A binder for this site on a metallo-beta-lactamase domain-containing protein has to cover a broad spread of aromatic and aliphatic side chains, many of them on beta strands. Charged and polar groups lie among and around them, and each loses favorable contact with water when buried.

Target sequence: MHNSLNGSTRYIEKGTPFQIEDFKITAFNVPHDSVDNSGYFIQFGNHRFTLATDVGAITDEVAHYICKANHLVIETNYDEEMLNNGRYPYLLKQRITSGSGHLSNRQTAEFLANNYSSDLRNIWLCHLSGDNNNPELAYQTVESYLHSKGIEVGKQVSLEVLRRNILSSKTDF

The starting design, a 78-residue minibinder: MTIEFADNAEDILEAMIDFAAAVKKLPKSKDEDGEGTFTVNAESPWVQILAFFAKEYGGSAEQNGKEIKFKPKKPKKQ

Here is the predicted structure of the unmutated complex.
């Protein structure tokens, strides 16, 4: 039973580690257009996890924690061509691509390829747009950038796309 | 139109913490039957992460339809 998880964790001071169960956790700032959003750096034994979802830009702080990770969960929200050619209203497209919106497949791929270290063992891509992305495209984009820097997926680092947590059913209103 | 939402970092963290707490509650048995059960939705974006933790605890994972049952082993005393 977890009484610490049923309470609000919004009182956590960013940058200051705290302990819950086996995890040493540090919350960090992420740029996003919601009011109270955080990334998390988690130490579990010798493992270092970074959870960076809902991220509009890779700031120095975000980069710092990504580069410390052995295991990374990171956003690859949209393919730029699909978003540009898609049906979203102009203002929504502008919000998504802003520095407070979401990371594109290319932005994430480019950062990871340029900042890879052998300490990074697992990359889980998450938070994919259903309208402006797909798992194969996100995977191929990141893999292609890694390969361009001589980093071989399956040998030097594991790359996976996390499945979205939405059951497919069509409901008419 | 169906709008797809991914879980945020806080939800993933809470799932990790819940999993660790469930492993801590596993019964201690000298006969090997200290296996627990932790069930998650198979379509959850954090399922692969929890499968990683199950392996780190020496356990296994079994999928049954839209549910994945993790059977983590109790950790050995340090």
């Amino acid at each position: 039973m977890h009484n610490s998880l049923n309470g609000s964790t919004r009182y956590i001071e960013k940058g200051t580690p705290f302990q819950i169960e086996d995890f040493k956790i540090t919350a960090f700032n992420v740029p996003h257009d919601s009011v109270d959003n955080s990334g998390y750096f988690i130490q579990f034994g010798n493992h270092r996890f970074t959870l960076a979802t809902d991220v509009g830009a890779i700031t120095d702080e975000v980069a710092h924690y990504i580069c410390k990770a052995n295991h990374l969960v990171i956003e690859t929200n949209y393919d730029e061509e699909m978003l540009n050619n898609g049906r979203y209203p102009y203002l929504l497209k502008q919000r998504i691509t802003s520095g407070s919106g979401h990371l594109s497949n290319r932005q994430t791929a480019e950062f990871l390829a340029n900042n890879y270290s052998s300490d990074l063992r697992n990359i889980w891509l998450c938070h994919l747009s259903g309208d402006n992305n797909n798992p194969e495209l996100a995977y191929q984009t990141v893999e292609s950038y890694l390969h361009s820097k001589g980093i071989e997926v399956g040998k030097q680092v594991s790359l996976e796309v996390l499945r979205r947590n939405i059951l497919s059913s069509k409901t008419d209103f | 139109m169906t709008i797809e939402f991914a879980d945020n970092a806080e939800d993933i963290l809470e799932a990790m913490i819940d999993f660790a707490a469930a492993v801590k509650k596993l019964p201690k048995s000298k006969d090997e039957d200290g296996e627990g059960t932790f069930t998650v939705n198979a379509e959850s974006p954090w399922v692969q992460i929890l499968a990683f933790f199950a392996k780190e605890y020496g356990g296994s994972a079994e999928q049954n339809g839209k549910e994945i049952k993790f059977k983590p082993k109790k950790p050995k005393k340090q």

All structures and outcomes here are computed rather than measured, with binding predicted from how a model scores the interface.

## Variant 1

The binder takes arginine in place of Ala21, Lys24 and Gln48. On the target, Ala21 grazes Glu21, Lys24 forms a salt bridge with it, and Gln48 rests against Leu162.

The modelled interface improves, making this the baseline. Arg21 pairs with target Glu21, Arg24 with Glu21 and Asp22, and Arg48 with Glu160. Long, positive side chains probably suit these acidic patches, though no single mutation can take the credit.

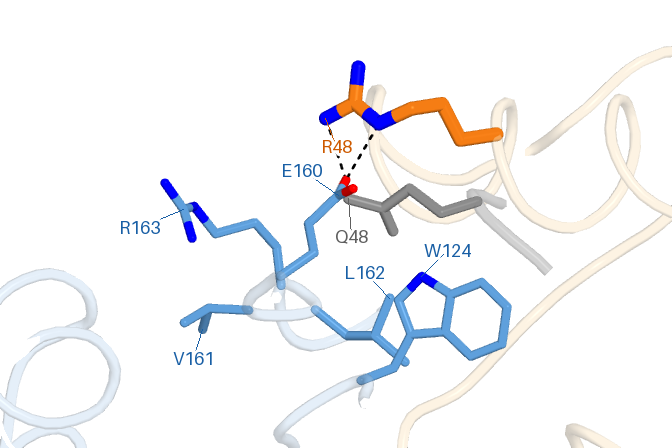
Arginine (orange) in place of binder Gln48 (gray), with target residues including Glu160 and Leu162 in blue. The close-ups each come from a single predicted structure, whose polar contacts are dashed; the text goes by what most predictions agree on, which may be fewer bonds.

## Variant 2

Aspartate goes in place of binder Asn64 and Lys66, and arginine in place of Lys73. None of the originals touches the target consistently.

Predicted binding is essentially unchanged, and the baseline stays. The pose shifts, but the new residues also find no lasting partners, which may be why their charges matter little.

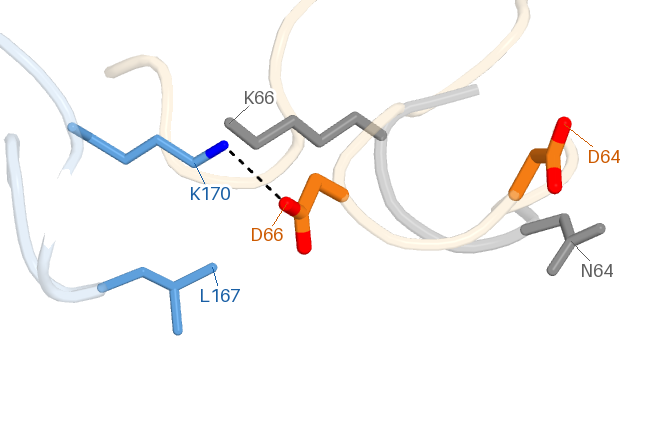
Aspartate in place of binder Asn64 and Lys66, with target Leu167 and Lys170.

## Variant 3

This variant has glycine in place of Ala20, asparagine in place of Ala42 and valine in place of Ile49. Ala20 lies against target Phe23, Ala42 has no stable partner, and Ile49 meets target Trp124 and Leu162.

The modelled interaction gets weaker. Val49 contacts target Phe49 and Trp124, Asn42 stays free, and Gly20 hardly reaches Phe23. Glycine may cost both packing and helix stability.

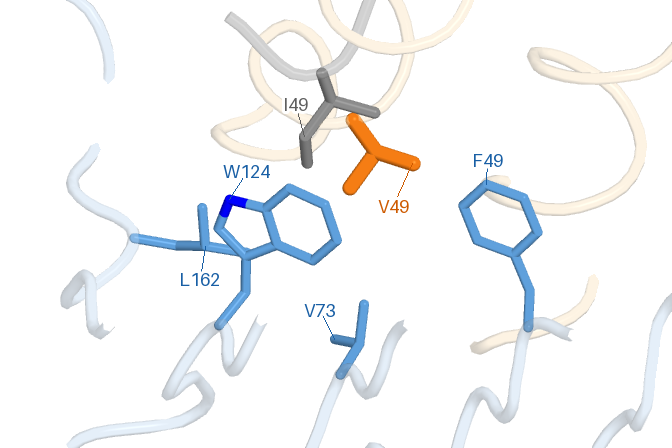
Valine in place of binder Ile49, with target Phe49, Val73, Trp124 and Leu162.

## Variant 4

The first helix receives aspartate in place of Leu13 and histidine in place of Glu14. Leu13 nestles among target Leu5, Ile25, Tyr40 and Ile42, while Glu14 touches Leu5.

This design is predicted to bind worse. In a shifted pose, Asp13 meets only target Asn3, His14 has no steady contact, and binder Ala9 loses its hold. A carboxylate is probably too costly to bury where the leucine sat.

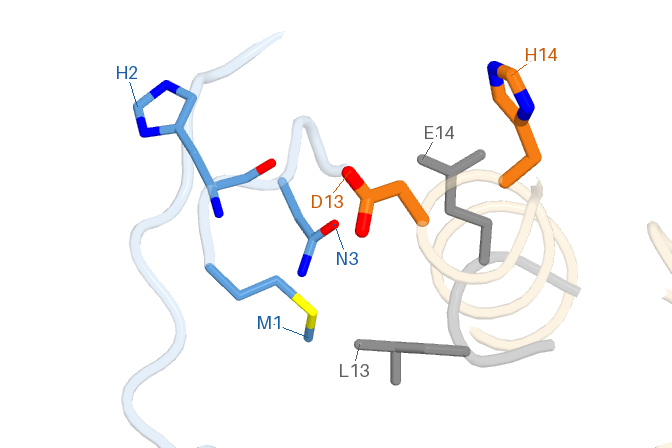
Aspartate and histidine in place of binder Leu13 and Glu14, with the old binder overlaid on the new pose near target Met1, His2 and Asn3.

## Variant 5

Tyrosine in place of Glu14 joins asparagine in place of Ala42 and valine in place of Ile49. In the baseline, Glu14 touches target Leu5, Ala42 is free, and Ile49 contacts target Trp124 and Leu162.

By the score, little changes, so the baseline stands. Val49 keeps both partners and adds target Val73, while Tyr14 and Asn42 make no lasting contact. The two mutations shared with variant 3 seem tolerable, pointing to Gly20 as the likely liability there.

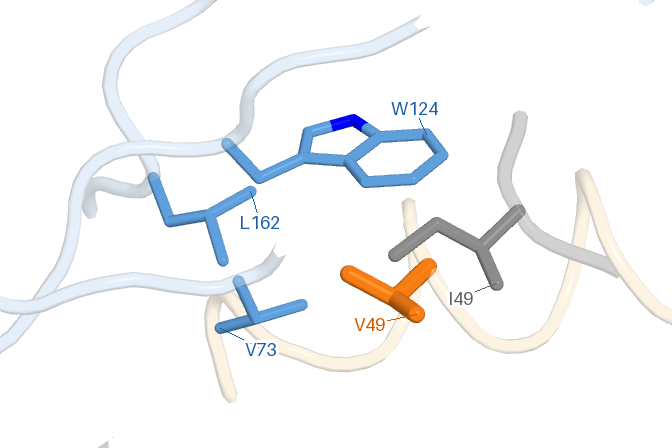
Valine in place of binder Ile49, with target Val73, Trp124 and Leu162.

## Variant 6

Proline goes in place of Glu10, which touches target Leu5, and methionine in place of Tyr57, which hydrogen-bonds to target Asp22 and leans on Phe44.

The modelled interface deteriorates. Met57 contacts target Phe23 and Phe44 but cannot keep the hydrogen bond. Pro10 settles on target Tyr40 and Leu51 as the pose moves, and binder Ala9 loses Leu51 and Thr53. Either loss could outweigh the new packing.

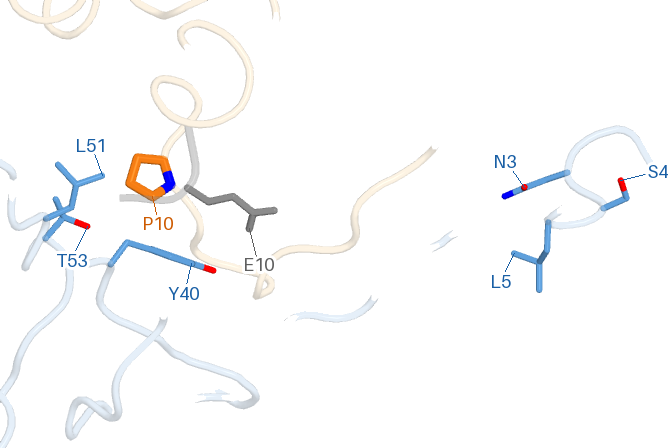
Proline in place of binder Glu10, with target Leu5, Tyr40, Leu51 and Thr53.

## Variant 7

The mutations are glycine in place of Glu43, tyrosine in place of Trp46 and valine in place of Ile49. Glu43, in a loop, has no regular partner. In the second helix, Trp46 and Ile49 both touch target Leu162, and Ile49 also meets Trp124.

The result is superior by the score, and all three carry forward. Tyr46 reaches target Thr53, Val73, Cys126 and Leu162, Val49 adds Val73, and Gly43 brushes Arg163 and Arg164. Since Val49 brings no evident gain in earlier combinations, the smaller ring or more flexible loop is the likelier cause.

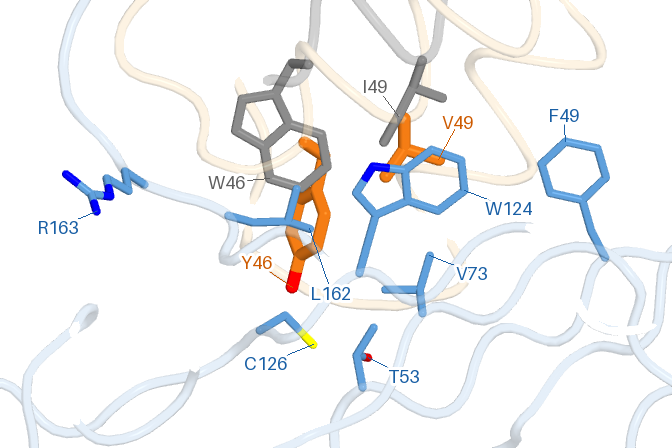
Tyrosine and valine in place of binder Trp46 and Ile49, with target Thr53, Val73, Trp124, Cys126 and Leu162.

## Variant 8

Aspartate appears in place of both Ala9 and Lys66. Ala9 sits on target Tyr40 and Leu51, its backbone hydrogen-bonded to Thr53, while Lys66 has no firm contact.

The modelled interaction gets stronger, and this becomes the baseline. In an adjusted pose, Asp9 keeps the packing and bonds to Thr53 through its side chain. Asp66 remains unengaged and also features in the neutral variant 2, so the short hydrogen-bond acceptor at position 9 is probably responsible.

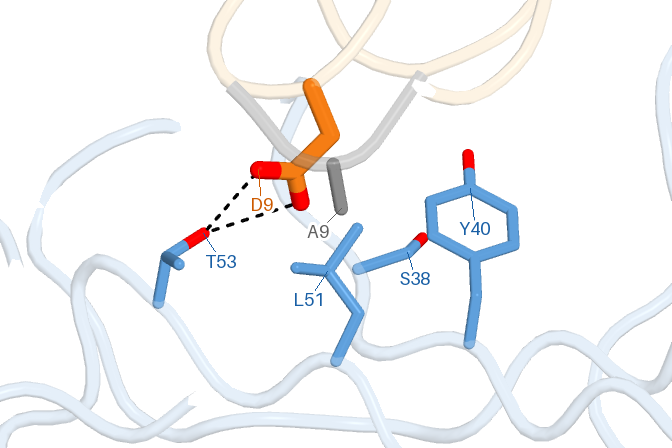
Aspartate in place of binder Ala9, with target Ser38, Tyr40, Leu51 and Thr53.

## Variant 9

The binder takes isoleucine in place of Ala20 and proline in place of Arg21. Ala20 fits against target Glu21 and Phe23, and Arg21 forms a salt bridge with that glutamate.

Predicted binding is far worse. The model cannot place the binder reliably, so the new contacts are unknown. Proline plausibly disrupts the helix while removing a charge pair, and isoleucine may crowd Phe23.

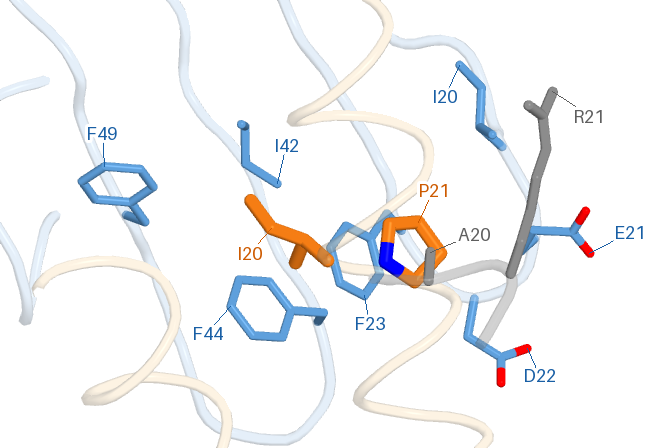
Isoleucine and proline in place of binder Ala20 and Arg21, overlaid on the earlier pose beside target Glu21, Asp22 and Phe23.

## Variant 10

Here leucine stands in place of Ile12, tyrosine in place of Glu14 and valine in place of Ala54. Only Ile12 has steady baseline partners, target Phe49 and Leu51.

The modelled interface deteriorates sharply. Leu12 retains only Leu51, while Tyr14 finds target Leu5 and Val54 finds Phe173. The pose shifts, and binder Met16, Phe19 and Ala20 lose contacts, suggesting a less well seated first helix without revealing which mutation moves it.

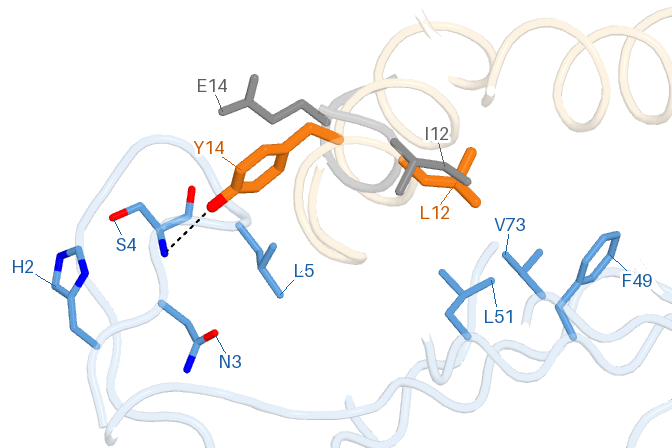
Leucine and tyrosine in place of binder Ile12 and Glu14, with target Leu5, Phe49 and Leu51.

## Variant 11

Tyrosine goes in place of Glu4, a strand residue touching target Tyr11, and lysine in place of Ala20, which abuts target Glu21 and Phe23.

The variant is inferior by the score. Tyr4 lies against target Leu128 and Pro135 instead, and Lys20 keeps only Phe23, which binder Phe19 no longer reaches. Lysine may be too long here despite the nearby acids, although the change at position 4 could also contribute.

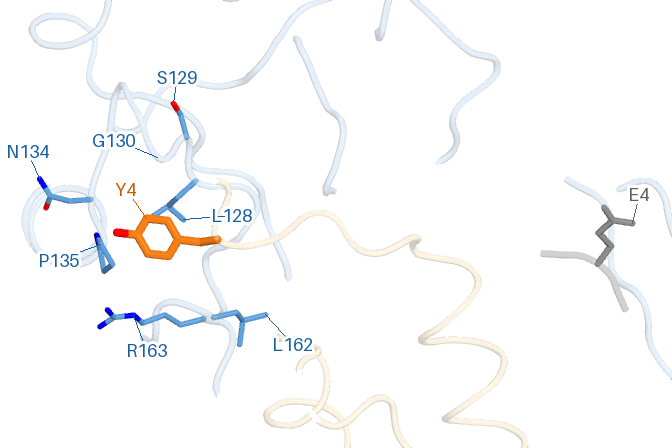
Tyrosine in place of binder Glu4, with the old binder overlaid on the new pose near target Leu128 and Pro135.

## Variant 12

This design has valine in place of Phe5 and asparagine in place of Gln63. Phe5 contacts target Ile12 and Tyr40. Gln63, in the third strand, hydrogen-bonds to target Asn165, pairs backbones with Thr171 and touches Phe173.

The modelled interaction gets much weaker. Val5 has no stable contact, and Asn63 bonds to the target backbone at Leu167 and Ser169. Shortening both side chains appears to remove a hydrophobic anchor and let the strand pairing slip.

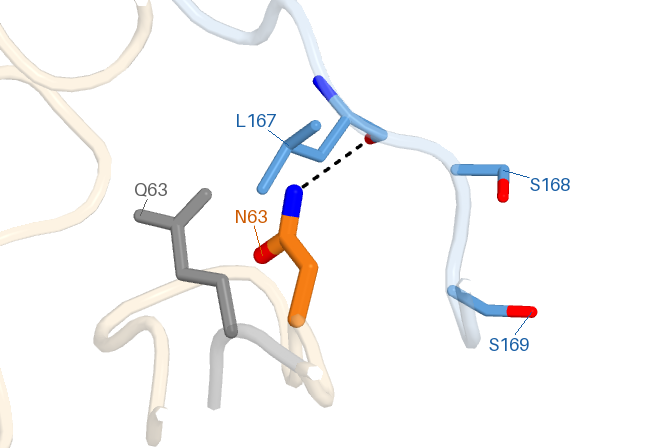
Asparagine in place of binder Gln63, with the old binder overlaid on the new pose beside target Leu167, Ser168 and Ser169.

## Variant 13

The second helix receives histidine in place of Phe52 and leucine in place of Phe53. Phe52 covers target His71, Asn122 and Trp124, and Phe53 covers Phe44, His47, Phe49 and His71.

This pair is predicted to bind far worse. His52 gains a hydrogen bond to Asn122 but loses His71, and Leu53 keeps only Phe49 and His71. The polar bond probably cannot repay the lost aromatic packing.

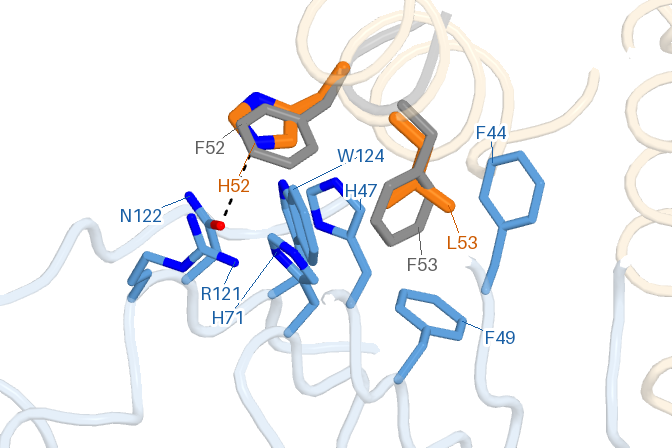
Histidine and leucine in place of binder Phe52 and Phe53, with target Phe44, Phe49, His71, Asn122 and Trp124.

## Variant 14

Glycine in place of Asn8 accompanies leucine in place of both Ile17 and Phe53. Asn8 skims target His127, Ile17 touches Ile20, and Phe53 occupies the aromatic cluster around target Phe49.

The modelled interface deteriorates. Gly8 is free, and Leu17 keeps Ile20. Leu53 contacts target Phe23, Phe44 and Phe49 but neither His47 nor His71. The missing ring may matter, as may a looser loop beside binder Asp9, which loses target Leu51.

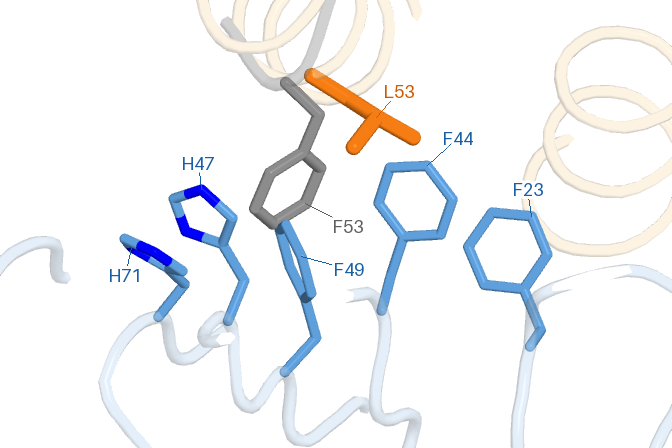
Leucine in place of binder Phe53, with target Phe23, Phe44, His47, Phe49 and His71.

## Variant 15

The binder takes isoleucine in place of Met1, tyrosine in place of Asp9 and leucine in place of Ala20. Met1 is unengaged, Asp9 meets target Tyr40, Leu51 and Thr53, and Ala20 touches target Glu21 and Phe23.

By the score, this is markedly inferior. Ile1 stays free and Leu20 keeps only Phe23, yet Tyr9 adds packing and hydrogen bonds to the target backbone at Ser38 and Thr53. Those gains do not explain the result. Added bulk may strain the fit elsewhere, since binder Ala61 loses its backbone pairing with target Phe173.

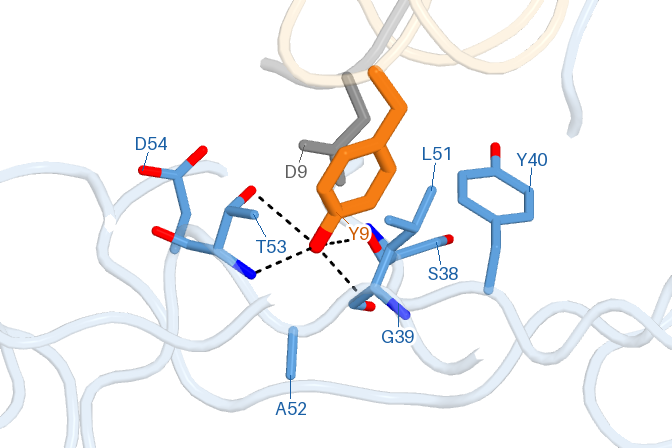
Tyrosine in place of binder Asp9, with target Ser38, Gly39, Tyr40, Leu51 and Thr53.

## Variant 16

Leucine goes in place of Ile3 and Phe53, and glutamate in place of Gly43. Ile3 touches target Ile12, Gly43 pairs backbones with Asn165, and Phe53 sits in the aromatic cluster.

Binding is predicted to be worse. Glu43 preserves the backbone bond, but Leu3 disengages and Leu53 again misses target His47 and His71. Every variant with Leu53 has fallen behind, which suggests a preference for the ring, though the mutation is never isolated.

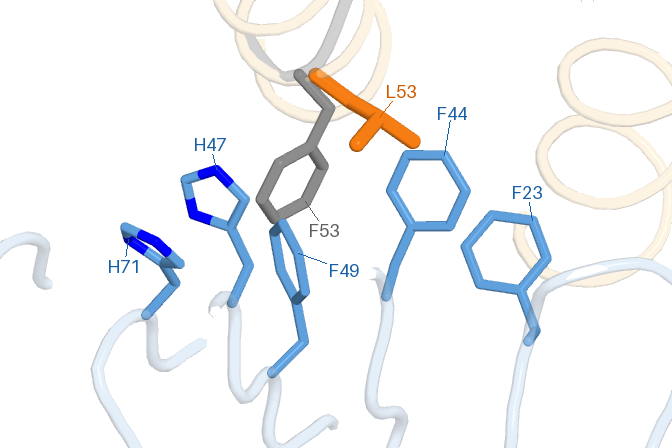
Leucine in place of binder Phe53, among target Phe23, Phe44, His47, Phe49 and His71.

## Variant 17

The mutations are asparagine in place of Thr2, which has no regular partner, and phenylalanine in place of Asp9, which rests on target Tyr40 and Leu51 and bonds to Thr53.

The modelled interaction weakens. Asn2 makes backbone hydrogen bonds with target Ser8 and Arg10. Phe9 spreads over Tyr40, Leu51, Ala52 and Thr53 without the hydrogen bond. Binder Ile12, Met16 and Phe19 lose contacts, so the ring may unseat the adjoining helix.

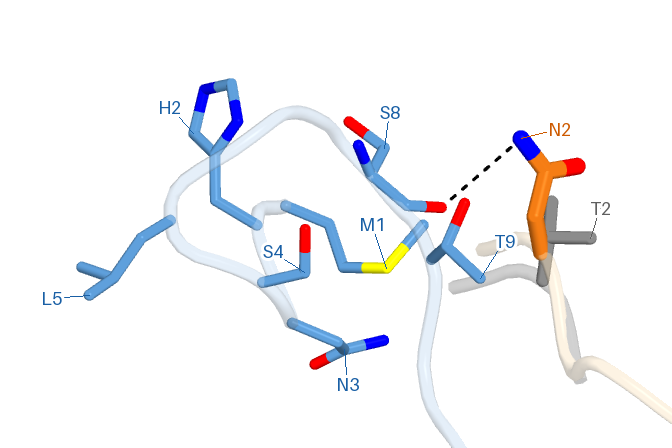
Asparagine in place of binder Thr2, with target residues including Leu5, Ser8 and Thr9.

## Variant 18

Leucine stands in place of Ile3 and Asp9, and glycine in place of Ala20. On the target, Ile3 touches Ile12, Asp9 meets Tyr40, Leu51 and Thr53, and Ala20 contacts Glu21 and Phe23.

The modelled interface deteriorates greatly. Leu3 has no lasting contact, Leu9 keeps the packing but cannot bond to Thr53, and Gly20 scarcely meets Phe23. These losses probably add up.

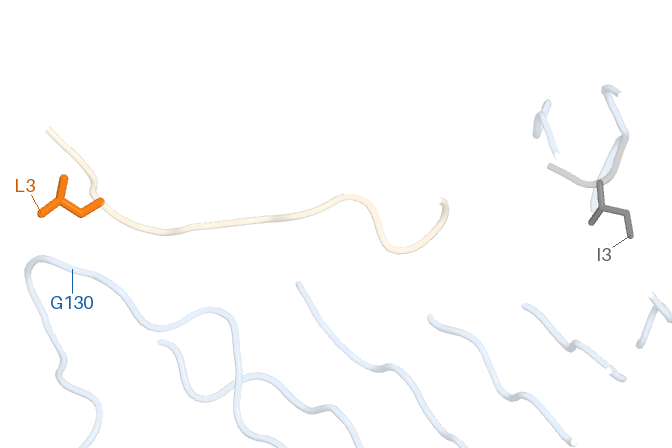
Leucine in place of binder Ile3, with the old binder overlaid on the new pose near target Gly130.

## The resulting design

The best design is variant 8, which includes the mutations of variants 1 and 7 and is predicted to bind far better than the start, with a confidently modelled interface.

Final sequence: MTIEFADNDEDILEAMIDFARAVRKLPKSKDEDGEGTFTVNAGSPYVRVLAFFAKEYGGSAEQNGDEIKFKPKKPKKQ

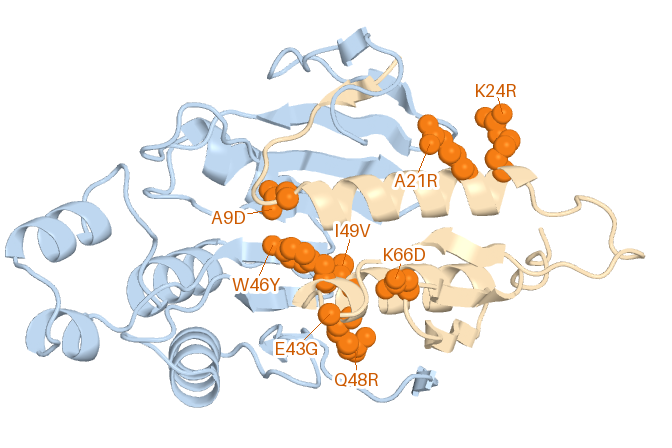
The final complex, with the target pale blue, the binder pale orange and side chains that differ from the start as orange spheres.

Because the mutations come in groups, preferences at single positions are inferences. The predictions favor a hydrophobic center, with binder Ile12, Leu13 and Met16 over the target surface around Tyr40, Phe44 and Leu51, and phenylalanines at 52 and 53 against the aromatic residues around target His71. Binder Tyr46 and Val49 fit beside target Leu162, while Ile3, Phe5 and Gln63 hold the edges.

They also favor a short hydrogen-bond acceptor at binder position 9 for target Thr53, alanine at 20 against target Phe23, and arginines at 21, 24 and 48 facing target Glu21, Asp22 and Glu160. They argue against charge at binder position 13, large or purely hydrophobic replacements for Asp9, glycine or bulk at 20, proline in the first helix, and giving up the ring at 53.